# Designing a minibinder for a TlpA family protein

The target is a TlpA family protein disulfide reductase from Photobacterium.

Target sequence: MIKKMTLLTLLLGGLLNTPFSYAFEDAYGKALSWQGQWKVVNYWAEWCGPCRREIPAFNQLSAELDGQVMMVGVNFDSLTGQALIETMERLNIRFPVLDEPSKIKANLPQPVVLPTTYIVNPQGEPVKMLVGEQSRQDIQKALAAAQSAT

Starting binder sequence: SEESEEQIEEVEMFLELIDLNANKWGKLMESAVEQVVEKYKEMDKDTLKEALEKMKENLKKSKNPKAKKLLKKLIKEAEKELKK

In silico complex, binder last:
Amino acid sequence: MIKKMTLLTLLLGGLLNTPFSYAFEDAYGKALSWQGQWKVVNYWAEWCGPCRREIPAFNQLSAELDGQVMMVGVNFDSLTGQALIETMERLNIRFPVLDEPSKIKANLPQPVVLPTTYIVNPQGEPVKMLVGEQSRQDIQKALAAAQSAT
Amino acid sequence: SEESEEQIEEVEMFLELIDLNANKWGKLMESAVEQVVEKYKEMDKDTLKEALEKMKENLKKSKNPKAKKLLKKLIKEAEKELKK
Repeated sequence: MIKKMTLLTLLLGGLLNTPFSYAFEDAYGKALSWQGQWKVVNYWAEWCGPCRREIPAFNQLSAELDGQVMMVGVNFDSLTGQALIETMERLNIRFPVLDEPSKIKANLPQPVVLPTTYIVNPQGEPVKMLVGEQSRQDIQKALAAAQSAT
Repeated sequence: SEESEEQIEEVEMFLELIDLNANKWGKLMESAVEQVVEKYKEMDKDTLKEALEKMKENLKKSKNPKAKKLLKKLIKEAEKELKK
């Protein structure tokens, strides 16, 4: 093991080359990058009827846009771990869901109504807020509008 | 009607979002205001008049200059739509 000042200089250079610590993970421990691609962030809860009605459309969009736009769920009740996974299975949620939603508070306004959907640009900034139930077409229109506004 | 009551509740919740987010998320709330304004033409006039009264009540109570600016835009556009 190297413990001298010369090694510390190399370690600092090596730290710049190591993967950044991921700030976010999904319910299964997979890393979620907040920057680098467009994101559609959907706040939901099991008790929310309109949220449940959106799930098939969000599943479809997540599959269609895989690798282009990240579809990400956030549980409004702040469920984590096994409780979150069990809830996702009951609702047939197939898009990624954030495991620690408290980490996102600095990046997005906390909604007071559900569902609420944010369009987030590759820089990690929310650029559109969609309040209430959204169709597949509503999301696609909002994405197109946000991408064109640059 | 049930649809009209839902629309009024959605407006009331949106007014609360303005109060909470106008300072940190002002540009995001401007975009959201524009989306709400676009929906005015889909509301029947009696429902839009009720929503306008809720907006005016919130404006009177608001102490936040940025929230007041957003509310004034919502109100102005609702009044404009009602004159059509």

All structures and binding effects described here were computed, and none were measured.

## The binder's second helix

The first mutant combined Ser31→Leu and Ala32→Phe in helix 2. The starting design had no reliable placement on the target, so neither original residue had known contacts. The predicted effect was negative. The mutant also lacked a dependable pose, leaving no contacts to explain the decline, and the starting design remained the current lead.

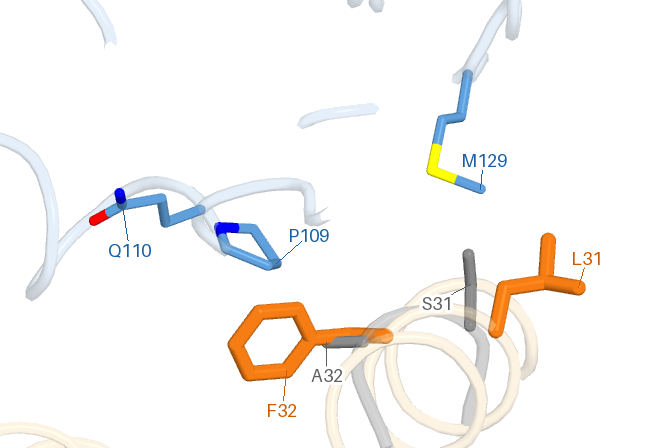
Ser31→Leu and Ala32→Phe near target Pro109, Gln110 and Met129, with the old binder laid onto the new pose, old side chains gray, new ones orange and target residues blue. These views use one predicted model apiece and draw its polar contacts as dashes; the text follows the consensus of the predictions, so the two can differ.

Next came Gln35→Asn, again at a residue with no established partners. This change was predicted to stabilize the complex greatly, and the mutant became the current lead. The binder now had a credible pose, with Asn35 resting against target Leu130 and hydrogen bonding to the backbone of target Val131. Asparagine carries the same amide as glutamine on a shorter, less flexible arm, which may have suited the distance to this strand.

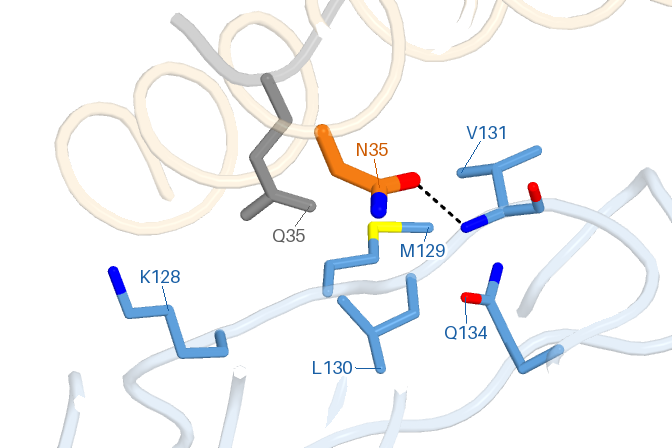
Gln35→Asn beside target Lys128, Met129, Leu130, Val131 and Gln134.

Ala32→Asp replaced a methyl group that lay against target Met129. The predicted effect was strongly negative, and the change was dropped. The binder's placement became uncertain, probably because a carboxylate pressed against methionine would shed water without gaining a polar partner.

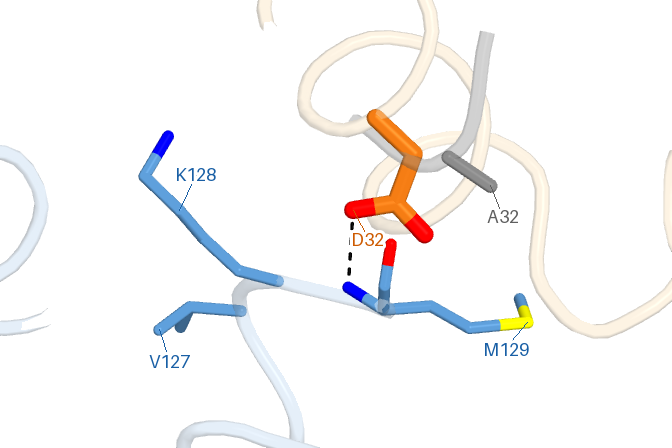
Ala32→Asp beside target Val127, Lys128 and Met129.

## Where the two helices face the target

Phe14→Tyr in helix 1 was paired with Met29→Phe in helix 2. Phe14 had contacted target Val131, while Met29 had only brushed target Pro109 and Met129. Together the changes were predicted to destabilize the complex severely, and neither was kept. No trustworthy pose emerged. The added hydroxyl or the rigid new ring might have fitted poorly, but their effects could not be separated.

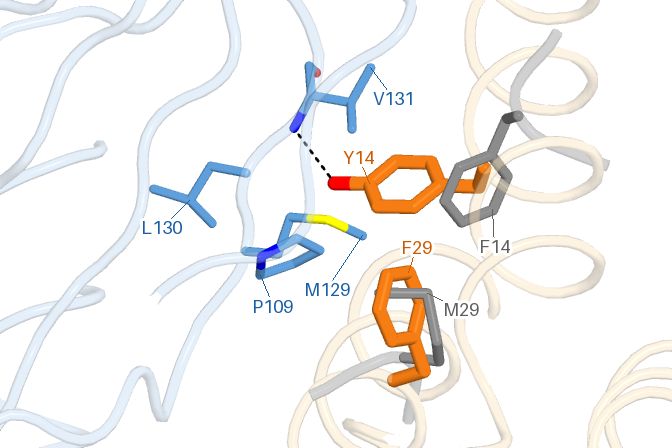
Phe14→Tyr and Met29→Phe near target Pro109, Met129, Leu130 and Val131.

Leu17→Lys altered a helix 1 residue that touched both Val112 and Met129 of the target. A large destabilization was predicted, so the current lead stood. Lys17 still reached Val112 but no longer met Met129. Bringing a charge to this nonpolar patch was a likely cost.

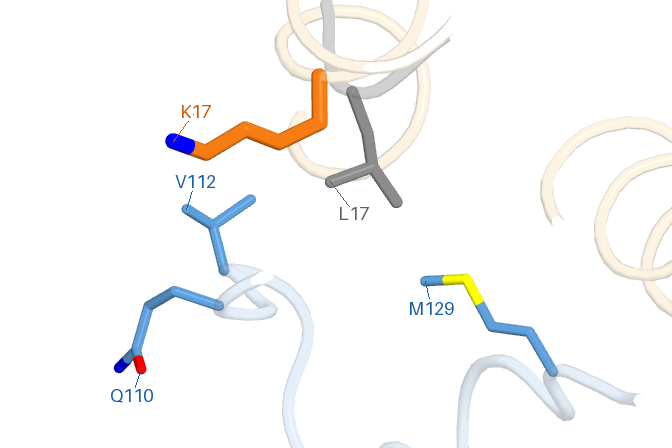
Leu17→Lys near target Gln110, Val112 and Met129.

The following mutant carried Leu28→Arg and Ala32→Lys. Leu28 had nestled among target Pro109, Tyr118, Pro126, Val127, Lys128 and Met129, with Ala32 also against Met129. The predicted effect was sharply negative, and the pair was discarded. The model could no longer place the binder with confidence. Both changes put long, charged side chains on a largely hydrophobic surface, and either could have been responsible.

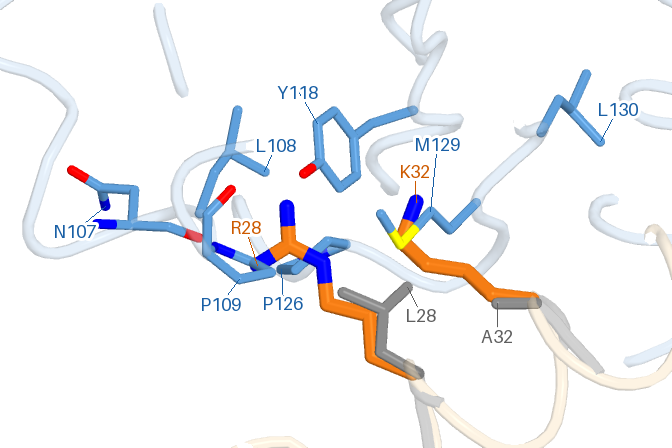
Leu28→Arg and Ala32→Lys, laid onto the earlier design's pose, near target Pro109, Tyr118, Pro126 and Met129.

Leu28→Lys changed that same enclosed leucine, this time alongside Glu34→Gln, at a residue with no lasting target contact. This mutant was predicted to destabilize the complex heavily and was set aside. Its pose was again unreliable. Since Glu34 had no steady partner, the charge at position 28 was the likelier cause, although it was not tested alone.

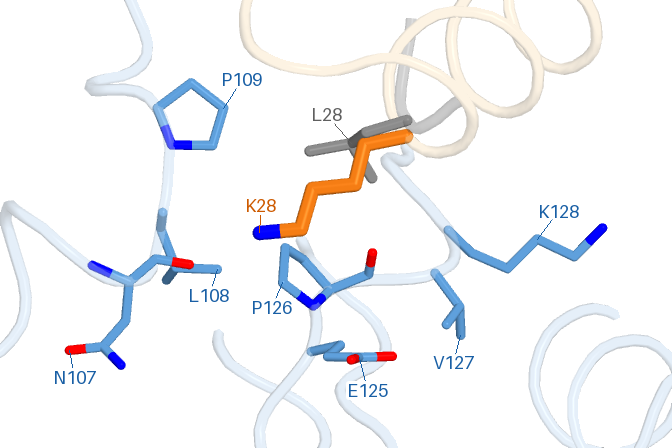
Leu28→Lys, laid onto the earlier design's pose, near target Leu108, Pro109, Pro126, Val127 and Lys128.

## Helix 1 and the far end of helix 2

Glu10→Ile and Leu17→Ala were made together in helix 1. Glu10 had leaned on target Val113, and Leu17 on target Val112 and Met129. The predicted effect was strongly positive, making this mutant the current lead. Ile10 kept the Val113 contact, whereas Ala17 merely grazed Val112. Binder Glu6 now met target Pro50 and formed a salt bridge with Arg53, though it also approached the like charge of Glu133. Binder Lys39 lost a hydrogen bond to the backbone of target Val131.

Isoleucine is a more natural neighbor for valine than glutamate is, and a smaller residue at 17 may have let the helix settle differently. Neither change could be credited alone, but the result suggested that the earlier trouble with Lys17 came from its charge or length more than from the absence of leucine.

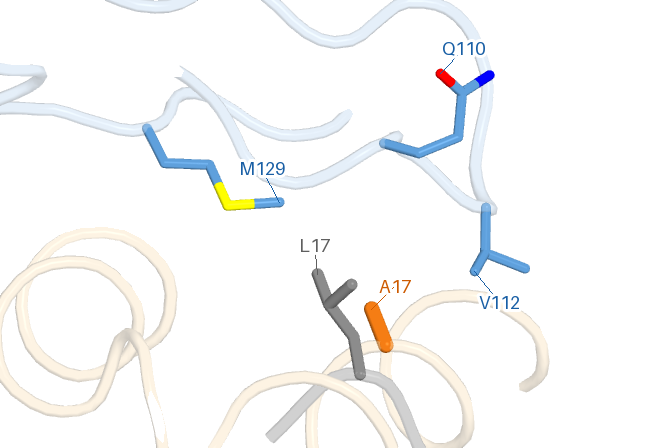
Leu17→Ala near target Gln110, Val112 and Met129.

Lys39→Asn shortened a helix 2 residue that now formed a salt bridge with target Asp138 and a hydrogen bond to the backbone of Glu133. The change was predicted to destabilize the complex and was not retained. Asn39 made only glancing contact with target Val131, apparently lacking the reach and charge to maintain lysine's interactions.

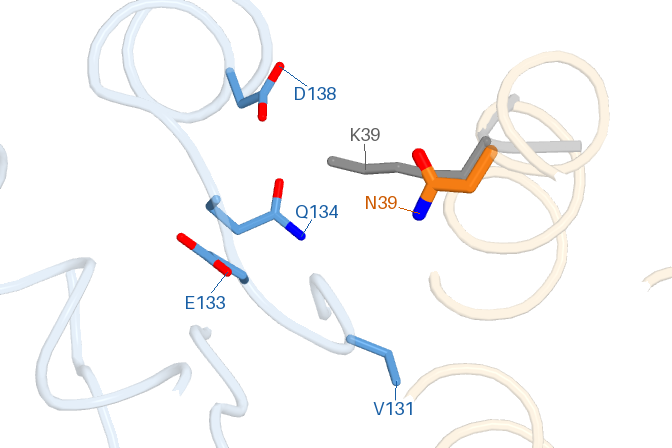
Lys39→Asn near target Val131, Glu133, Gln134 and Asp138.

Back in helix 1, Glu16→Ala trimmed a side chain that rested on target Val112. The predicted effect was essentially neutral, and the current lead kept Glu16. Alanine scarcely reached Val112, suggesting that glutamate's contact had been worth little, or that removing its charge offset the loss.

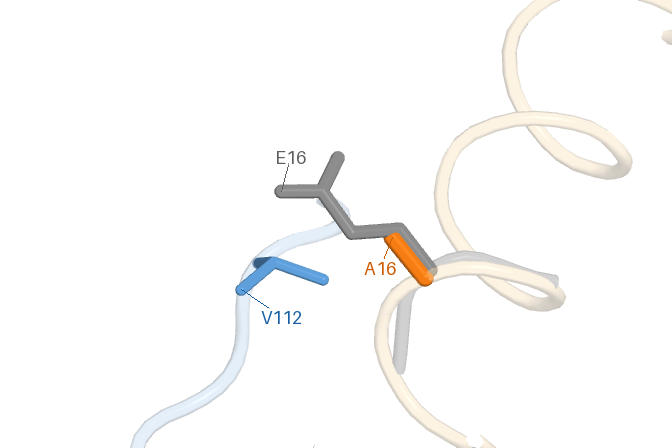
Glu16→Ala beside target Val112.

Lys39→Tyr put an aromatic ring in place of the lysine that engaged target Asp138 and the Glu133 backbone. The complex was predicted to be much less stable, and lysine stayed. Tyr39 found no consistent partner, while binder Ser31 lost both its contact with target Lys128 and its hydrogen bond to the Met129 backbone. Like asparagine, tyrosine could not supply the salt bridge, and the wider disruption may explain its greater cost.

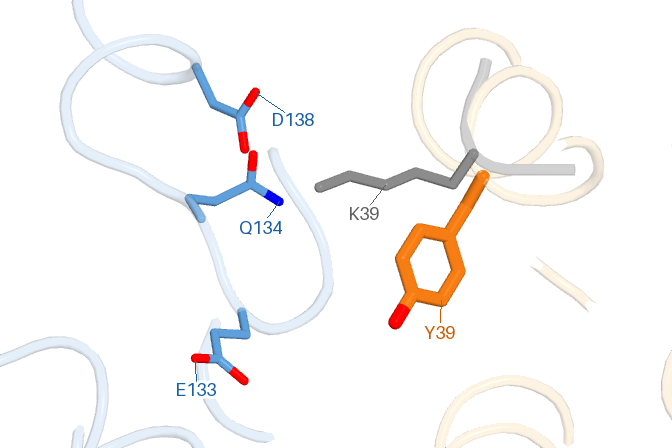
Lys39→Tyr near target Glu133, Gln134 and Asp138.

Met13→Glu and Glu16→Val came as a pair in helix 1. Met13 had spanned target Val112 and Val113, and Glu16 had touched Val112. This mutant was predicted to stabilize the complex and took over as the current lead. Glu13 contacted only Val113, while Val16 and the binder's Ala17 both sat against Val112. A more hydrophobic surface around Val112 was a plausible benefit, though the pairing left each change's share unknown.

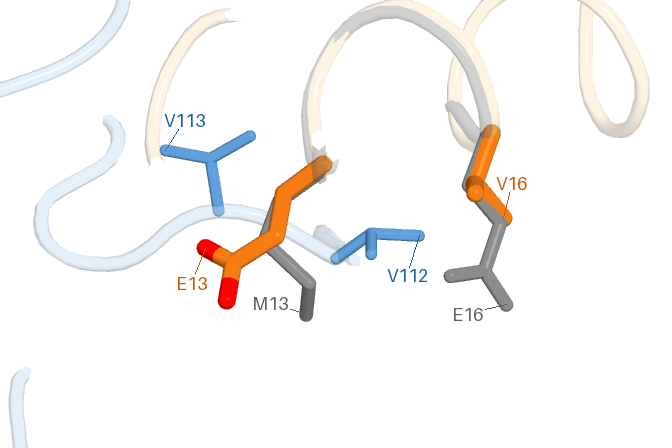
Met13→Glu and Glu16→Val beside target Val112 and Val113.

## The binder's loop and the flanking helices

Phe14→Leu and Ala32→Arg replaced the residues lying against target Val131 and Met129, respectively. The predicted effect was markedly negative, and both were rejected. Arg32 still touched Met129, but Leu14 had no stable contact. Binder Glu13 gained contact with target Val131, and binder Lys24 hydrogen bonded to the backbone of target Ala106. Meanwhile, binder Glu6 moved away from target Arg53 and Glu133, and Ile10 left Val113. Helix 1 seemed to have shifted, whether through the missing ring, the bulky arginine or both.

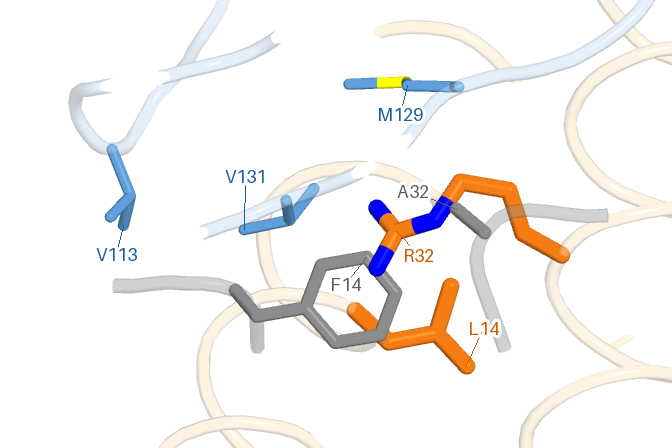
Phe14→Leu and Ala32→Arg near target Val113, Met129 and Val131.

Another mutant joined Trp25→Ile, in the loop, with Ser31→Met. Trp25 had covered target Asn107, Leu108, Pro109 and Pro126. Ser31 had touched target Lys128 and hydrogen bonded to the Met129 backbone. A severe destabilization was predicted, leaving the current lead in place. No convincing pose remained. Isoleucine lacks tryptophan's broad face and methionine lacks serine's hydroxyl, so either loss could have mattered.

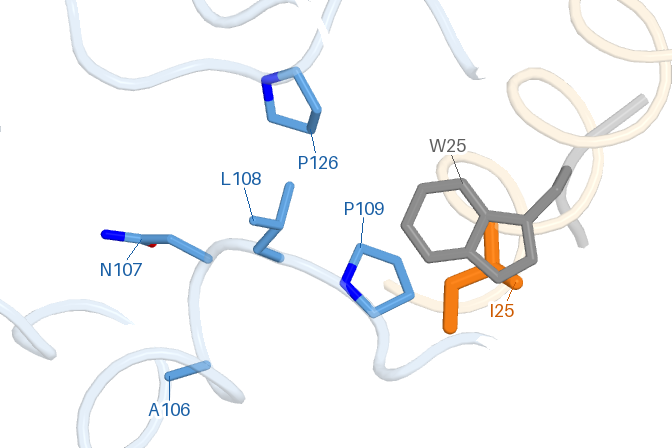
Trp25→Ile near target Ala106, Asn107, Leu108, Pro109 and Pro126.

Lys24→Glu reversed the charge of a loop residue that only skimmed target Ala106. This change was predicted to destabilize the complex greatly and was not adopted. The binder took a different pose, in which Glu24 had no persistent partner. The faint original contact did not explain so large an effect.

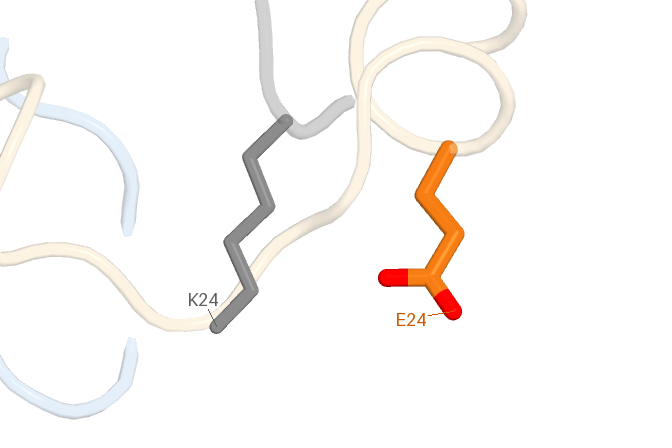
Lys24→Glu, with the old binder laid onto the new pose and no target residue close enough to be drawn.

Phe14→Ala removed the ring facing target Val131, and the accompanying Ser31→Gln replaced the serine that engaged target Lys128 and the Met129 backbone. The predicted effect was deeply negative, so neither change went forward. Ala14 made no steady contact, and Gln31 only brushed Lys128, without the hydrogen bond. Binder Ile10, Ala17 and Asn35 also lost their packing against target Val113, Val112 and Leu130, respectively. Both helices appeared to have loosened, with neither change clearly to blame.

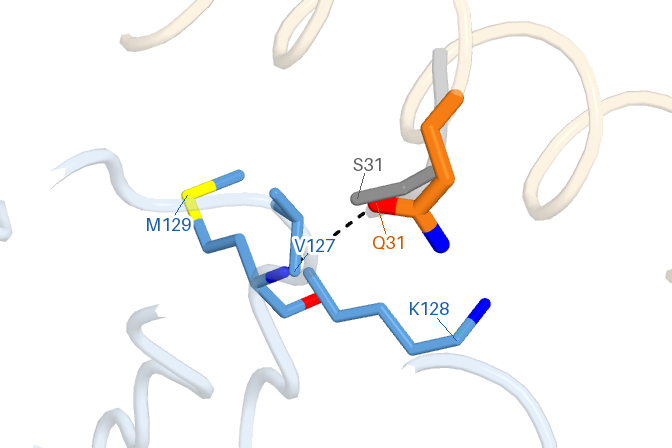
Ser31→Gln beside target Val127, Lys128 and Met129.

## What the target wants from a binder

The best design carried Glu10→Ile, Met13→Glu, Glu16→Val, Leu17→Ala and Gln35→Asn. It had a confidently modelled interface and was predicted to form a far more stable complex than the starting design.

Final binder sequence: SEESEEQIEIVEEFLVAIDLNANKWGKLMESAVENVVEKYKEMDKDTLKEALEKMKENLKKSKNPKAKKLLKKLIKEAEKELKK

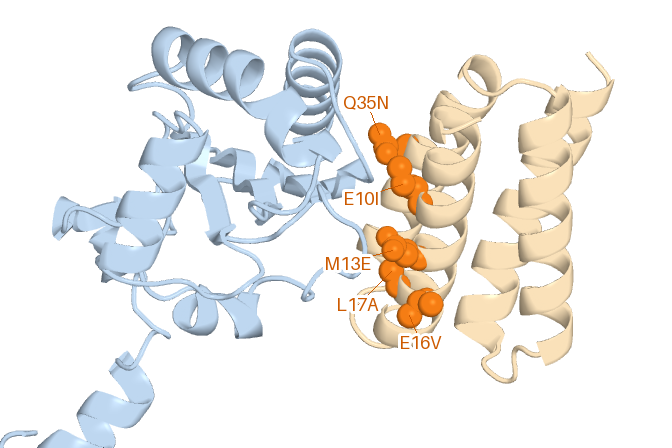
The final complex, with the target pale blue, the binder pale orange and the side chains that differ from the start shown as orange spheres.

The predictions favored a hydrophobic center, with binder Trp25 and Leu28 around target Pro109 and Pro126, Met29 and the small Ala32 against target Met129, and Phe14 and Val36 against target Val131. Along helix 1, they favored Ile10, Val16 and Ala17 on target Val112 and Val113, with Glu13 accommodated beside Val113. Much of this evidence came from paired changes, and Val36 was never varied.

The favored polar contacts were short side chains, binder Ser31 and Asn35, hydrogen bonding to the backbone of the target's Met129–Val131 strand. Salt bridges flanked them, from binder Glu6 to target Arg53 and from binder Lys39 to target Asp138.

The predictions argued against charges at binder positions 17, 28 and 32, against reversing the charge of Lys24, and against giving up Lys39. Every mutant that replaced Phe14, Trp25 or Ser31 also fared worse, though always with a second change present.